Engineer: The target is a DUF4406 domain-containing protein.

Target sequence: MATVKHNCTYVSGPMSGLEDFNHPAFNAKAAELRAAGEEVINPAEFDAEIGPDQSWDTYLRRDLILLAQHCNKIVLLPGWQSSIGARLELHVAEQLGMTVVYPTGETVHHRPAGAVKLAQHREVFA

Starting minibinder: MTFAEFLESDEFPEAIADLPLAEQIEIYLELGRLIREAARAGSANEEEQVERFLADLEERRRRARQ

Structure prediction before any mutation:
Amino acid sequence: MATVKHNCTYVSGPMSGLEDFNHPAFNAKAAELRAAGEEVINPAEFDAEIGPDQSWDTYLRRDLILLAQHCNKIVLLPGWQSSIGARLELHVAEQLGMTVVYPTGETVHHRPAGAVKLAQHREVFA
Amino acid sequence: MTFAEFLESDEFPEAIADLPLAEQIEIYLELGRLIREAARAGSANEEEQVERFLADLEERRRRARQ
């Protein structure tokens, strides 16, 4: 059970509220990463919800919890720049010091926002 | 200017950088709702709504600097 490990890779990208047409891209990336041996959180797999009456921000809040609790890496799908959900997920990942992989394959490593100051002992997110 | 244009601009990260992370998340969530509403219902008064949003955001920034 313990959830203090952050060993998962999160798949992030545009999600249409219409048709879920981007689920194939999410699922394909998740399969690729899992075949490479990574443990993956794929939000498209969690969209099997009770119904379509939940607001967009409800799903995003769920996804942010999964990202923050389990992941040390975020992988961005093409089109992420115009997706507010993906941009928020990226922002959180950067603040928490995750590795970011862009659609080009470029990989960027971050430090947690509060980790650079030795005298700072509390979380400072600003 | 539209909410989507603001989100994609260089001004957006600077506008929220001084806020606590939890508040930054709420601003993203609110923008997302506003963008989706504008796309679905048409953008009547969107410019005025954006101006009001930016004014509120600047006030939040001012309080955060204290």

Analyst: The structures are computed, and every change in binding reflects how a prediction model rates the variant's interface, not a measurement.

Engineer: What do D18N and L31D do to the starting binder?

Analyst: The variant ranks worse. One swap removes a charge from a loop, and the other puts one in place of a hydrophobic side chain in helix 3. Neither this variant nor the start docks reliably, so contacts can't explain the drop.

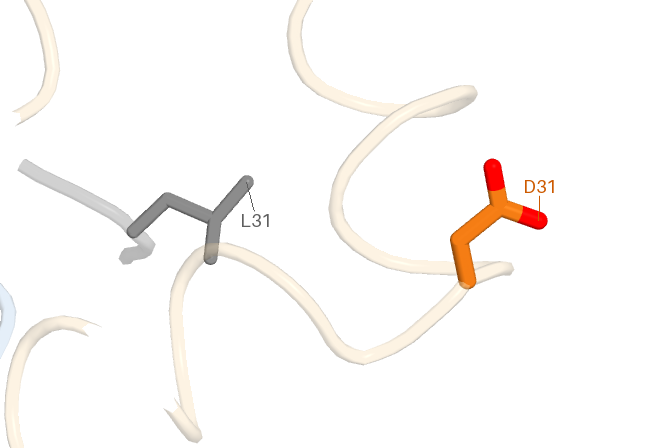
L31D, with no target residue close enough to draw; close-ups show old side chains in gray, new ones in orange and target residues in blue. Throughout, dashed lines are the polar contacts of just the one model drawn; the text counts only contacts that most of the models share.

Engineer: And Q24N with L31N?

Analyst: That is predicted to be harmful. Both are in helix 3, and asparagine tends to suit helices poorly, but the binder's placement is too uncertain to establish a cause.

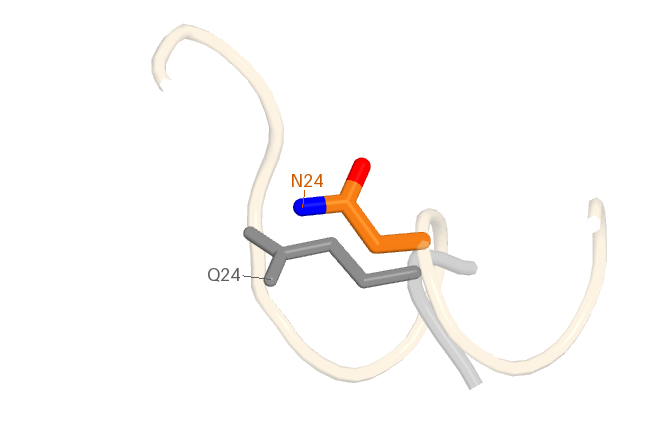
Q24N, with no target residue near enough to show.

Engineer: What about E8F and Q24R?

Analyst: They rank worse than the start. An aromatic ring replacing an acid in helix 1, plus a positive charge in helix 3, still yields no dependable binding mode.

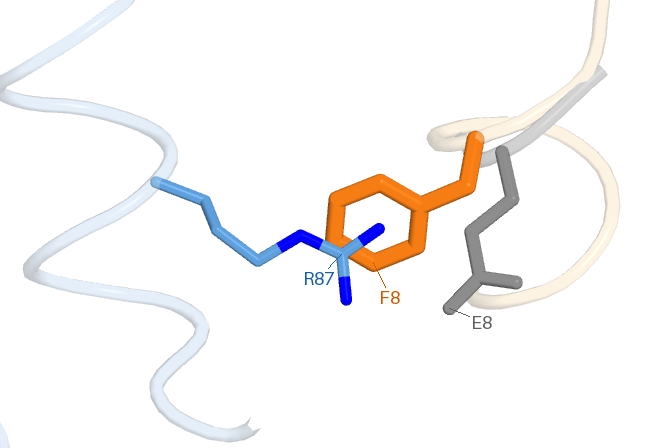
E8F, shown with the target's Arg87.

Engineer: How do A17N and E26D fare?

Analyst: Worse again. Helices 2 and 3 each receive a weaker helix former, which might matter, though there are no trustworthy contacts to judge by.

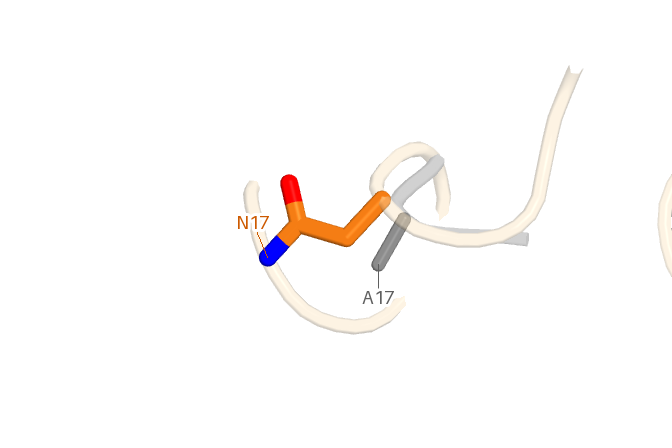
A17N, with no target residue within drawing range.

Engineer: Suppose helix 3 takes L31F and R36Y.

Analyst: The pair is predicted to be harmful. Aromatic rings offer broad surfaces for packing, but the model still can't settle where the binder sits.

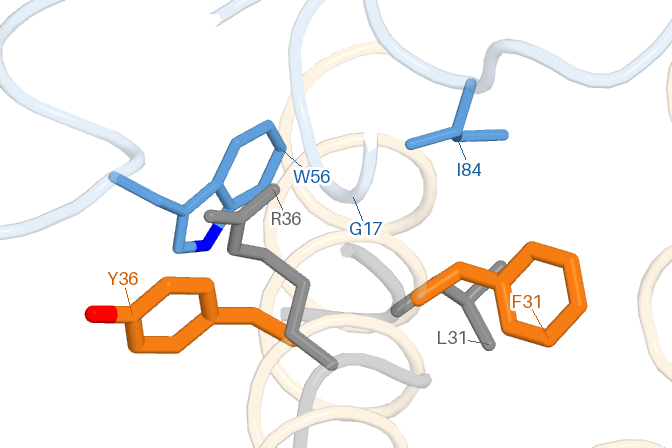
R36Y and L31F, with the target's Gly17, Trp56 and Ile84.

Engineer: What happens with E26A, I35R and R36Q?

Analyst: This variant ranks worse too. Helix 3 loses an acid and a hydrophobic side chain, and its arginine shifts by one position. The docking stays uncertain.

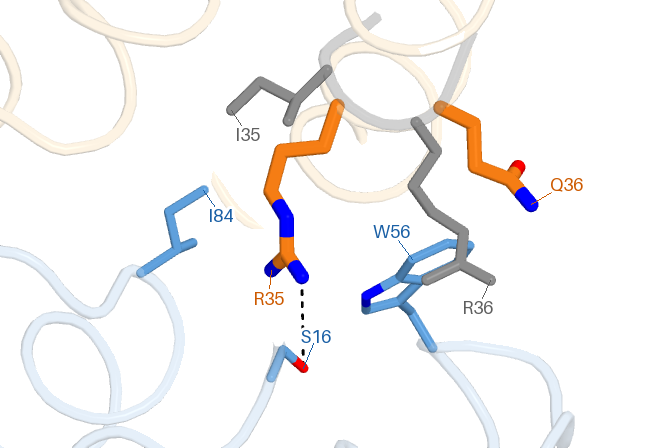
R36Q and I35R, with the target's Ser16, Trp56 and Ile84.

Engineer: And R33E with R36A?

Analyst: The prediction is that they are harmful. They make helix 3 more negative without producing a credible pose, so the start remains the running best.

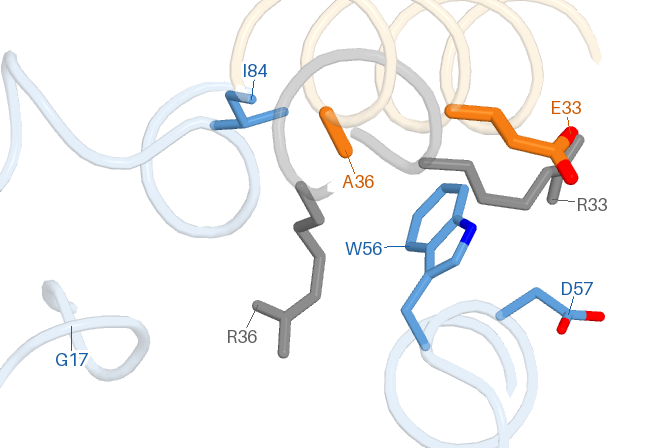
R33E and R36A, with the target's Gly17, Trp56, Asp57 and Ile84.

Engineer: What do L7Y and E8K do in helix 1?

Analyst: The variant ranks far better and becomes the running best. There is now a well-defined pose. The binder's Tyr7 lies against the target's Ile84 and Arg87 and hydrogen-bonds to the Ile84 backbone, while the binder's Lys8 also rests on Arg87.

Tyrosine offers both a ring for packing and a hydroxyl that leucine lacks, so it may anchor this helix. Lysine and arginine share a charge, so that contact presumably uses their hydrocarbon stretches. The swaps arrive together, and neither can take sole credit.

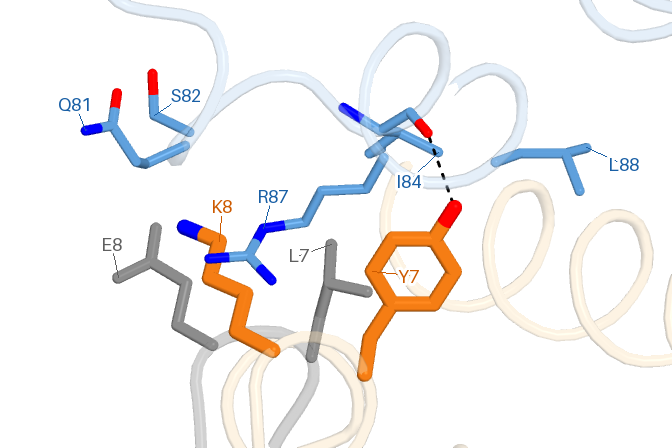
L7Y and E8K, with the target's Gln81, Ser82, Ile84, Arg87 and Leu88.

Engineer: From there, what about K8L, Q24H and L29R?

Analyst: They are predicted to be very harmful, and the pose becomes unreliable. In the running best, the binder's Lys8 meets the target's Arg87, its Gln24 hydrogen-bonds to the target's His91, and its Leu29 nestles among the target's Leu60, Arg61 and Leu88. An arginine seems ill suited to a spot between leucines and another positive charge, though any of these swaps could contribute.

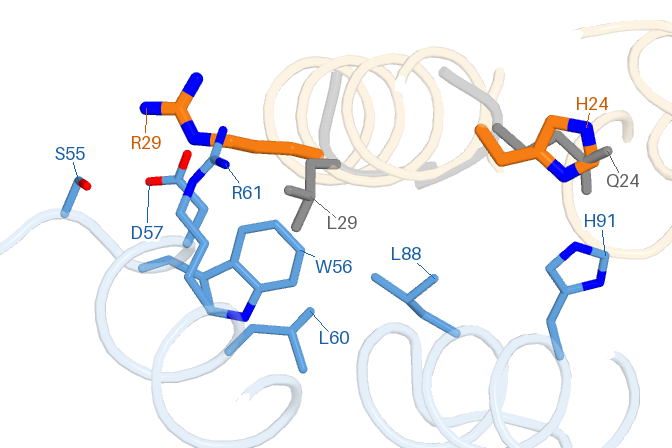
An overlay of L29R and Q24H, with target residues including Leu60, Arg61, Leu88 and His91.

Engineer: How about L21V and Q24D, both in helix 3?

Analyst: That ranks far worse, with no clear docking left. The binder's Leu21 normally touches the target's Gln95 and Leu96, and Gln24 reaches the target's His91. Both replacements are shorter and may fall short of those partners.

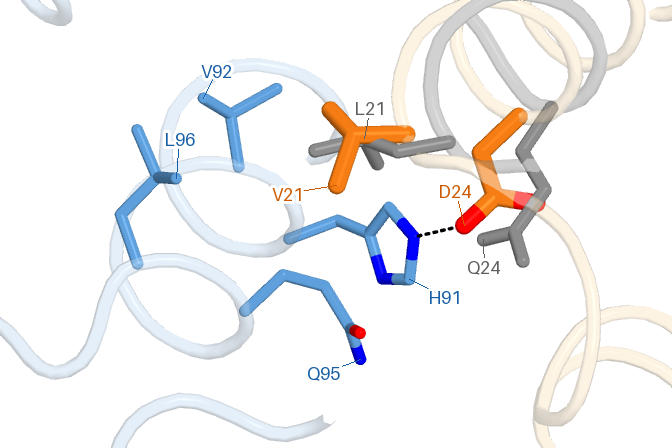
L21V and Q24D, with the target's His91, Val92, Gln95 and Leu96.

Engineer: What comes of Y7F and Y28W?

Analyst: The variant ranks worse. The binder's Phe7 still lies against the target's Ile84 and Arg87 but has no hydroxyl to bond with the Ile84 backbone. Trp28 makes that bond instead, touches Arg87 and keeps Tyr28's packing against the target's Leu88 and His91, but it loses the hydrogen bond to His91.

Elsewhere on the binder, Lys8 leaves Arg87 and Arg33 gains packing against the target's Asp57. The tyrosines appear to supply the better arrangement of hydrogen bonds.

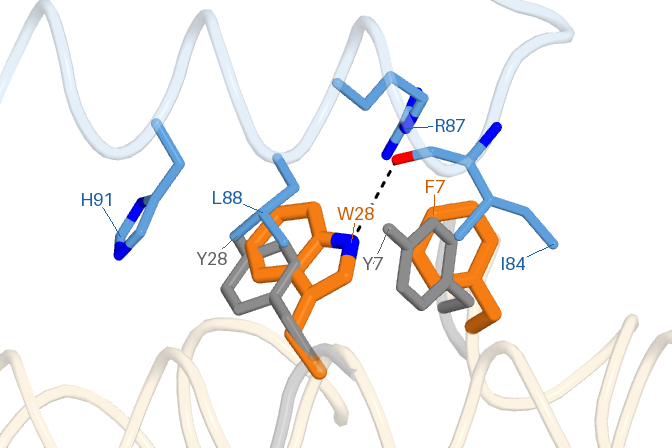
Y28W and Y7F, with the target's Ile84, Arg87, Leu88 and His91.

Engineer: And D18E, L19F and R33A?

Analyst: Together they are predicted to be helpful, and all are carried into the new running best. Binder positions 18 and 19 lie in a loop, without consistent target contact before or after. In helix 3, Arg33 touches the target's Trp56 and forms a salt bridge with its Asp57, but also sits near its positively charged Arg61. Ala33 keeps only the Trp56 contact.

The binder's Ile25 now reaches the target's Leu88, and its Leu29 reaches Trp56. Less repulsion and closer packing may outweigh the lost salt bridge, although the loop swaps could also matter.

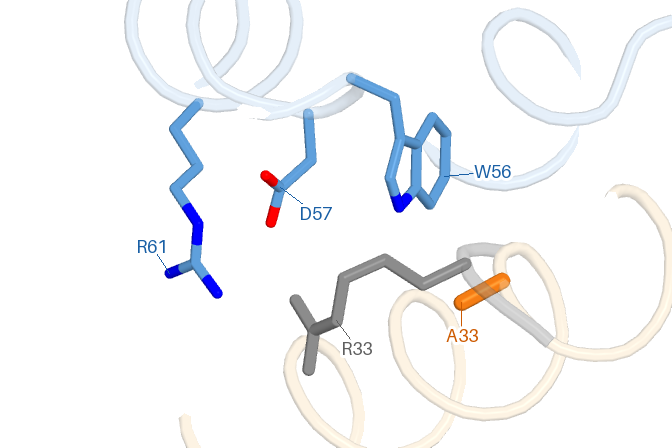
R33A, with the target's Trp56, Asp57 and Arg61.

Engineer: What is the effect of Y7L with L29M?

Analyst: They are predicted to be strongly harmful. The binder's Leu7 only grazes the target's Ile84 and Arg87, and the bond to the Ile84 backbone is gone. Met29 keeps the target's Leu60, Arg61 and Leu88 but trades Trp56 for Asp57, a poorer partner for a hydrophobic side chain.

The binder also loses the hydrogen bonds from Lys8's backbone to Arg87 and from Tyr28 to His91, along with Ala33's contact with Trp56. That suggests a loosening across the interface.

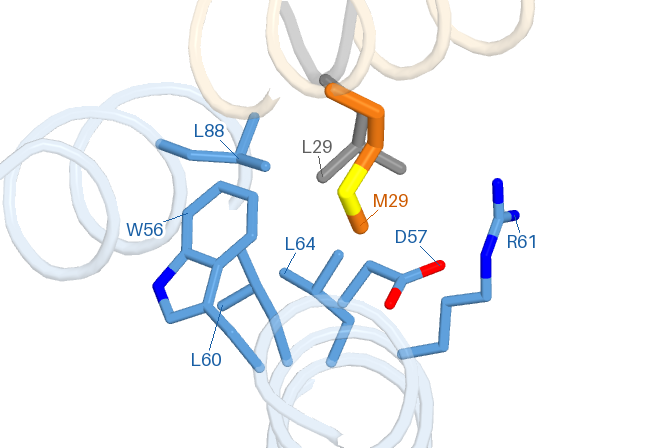
L29M, with the target's Trp56, Asp57, Leu60, Arg61, Leu64 and Leu88.

Engineer: What if Y7L comes with I25V and I35S?

Analyst: It ranks far worse, and the model no longer places the binder with confidence. Besides giving up Tyr7's ring and hydroxyl, it trims Ile25, which touches the target's Leu88 and Val92, and puts a small polar residue in place of Ile35, which touches the target's Ile84. Too little hydrophobic bulk may remain against that helix.

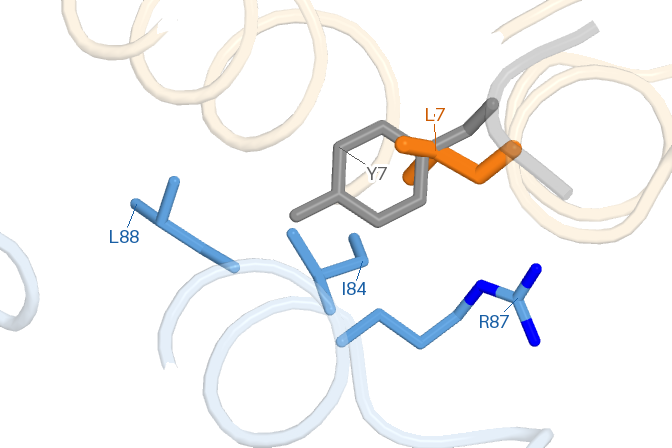
Y7L, with the target's Ile84, Arg87 and Leu88.

Engineer: How do K8R and L21F compare with the running best?

Analyst: Far worse. The binder's Arg8 touches the target's Ser82 and Arg87 but lacks Lys8's backbone hydrogen bond to Arg87. Phe21 keeps Leu21's contact with the target's Gln95 and loses Leu96. The binder's Ile25 also parts from Leu88 and Val92, and its Glu26 loses a salt bridge to the target's Arg61. The bulkier ring may be levering helix 3 away, though its effect can't be separated from that of K8R.

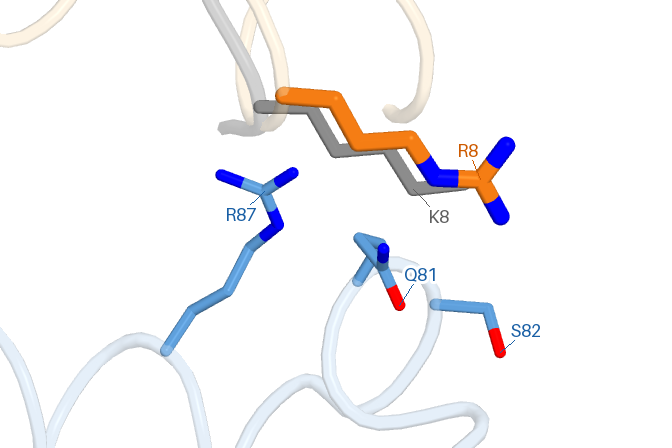
K8R, with the target's Gln81, Ser82 and Arg87.

Engineer: And Y7F, K8R and L21A together?

Analyst: The combination is predicted to be very harmful and leaves no reliable pose. It removes the hydroxyl that bonds to the target's Ile84, alters the residue beside its Arg87, and cuts back the side chain meeting its Gln95 and Leu96. Binder helices 1 and 3 probably both lose their grip.

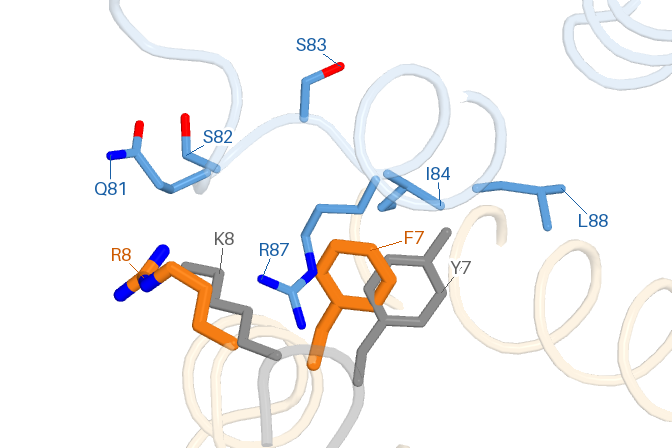
Y7F and K8R, with target residues including Ile84, Arg87 and Leu88.

Engineer: Which design comes out on top?

Analyst: The one carrying L7Y, E8K, D18E, L19F and R33A. It ranks far better than the start and has a confidently predicted interface.

Its sequence: MTFAEFYKSDEFPEAIAEFPLAEQIEIYLELGALIREAARAGSANEEEQVERFLADLEERRRRARQ

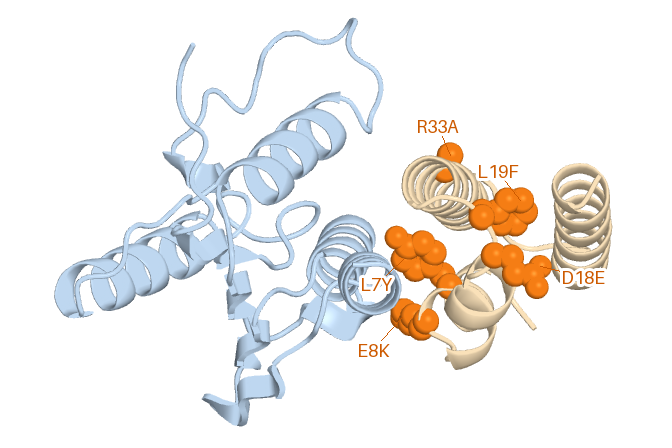
The whole final complex, with the target in pale blue, the binder in pale orange and side chains that differ from the start as orange spheres.

Engineer: So what does this target want from a binder?

Analyst: The predictions favor Tyr7 and Lys8 in binder helix 1, against the target's Ile84 and Arg87, with the tyrosine hydroxyl bonding to the Ile84 backbone. Helix 3 supplies well-fitted aliphatic side chains: Leu21 for the target's Gln95 and Leu96, Ile25 for Leu88 and Val92, Leu29 for Trp56, Leu60, Arg61 and Leu88, and Ile35 for Ile84.

Polar contacts complete the fit. The binder's Gln24 and Tyr28 hydrogen-bond to the target's His91, and its Glu26 pairs with Arg61. Its small Ala33 and its Arg36 both rest against the target's Trp56.

The predictions disfavor losing either tyrosine, replacing Lys8, shortening Gln24, resizing Leu21, shrinking the isoleucines, or putting positive charge at binder positions 29 or 33, near the target's Arg61. Every variant combines swaps, so each single-position preference is an inference.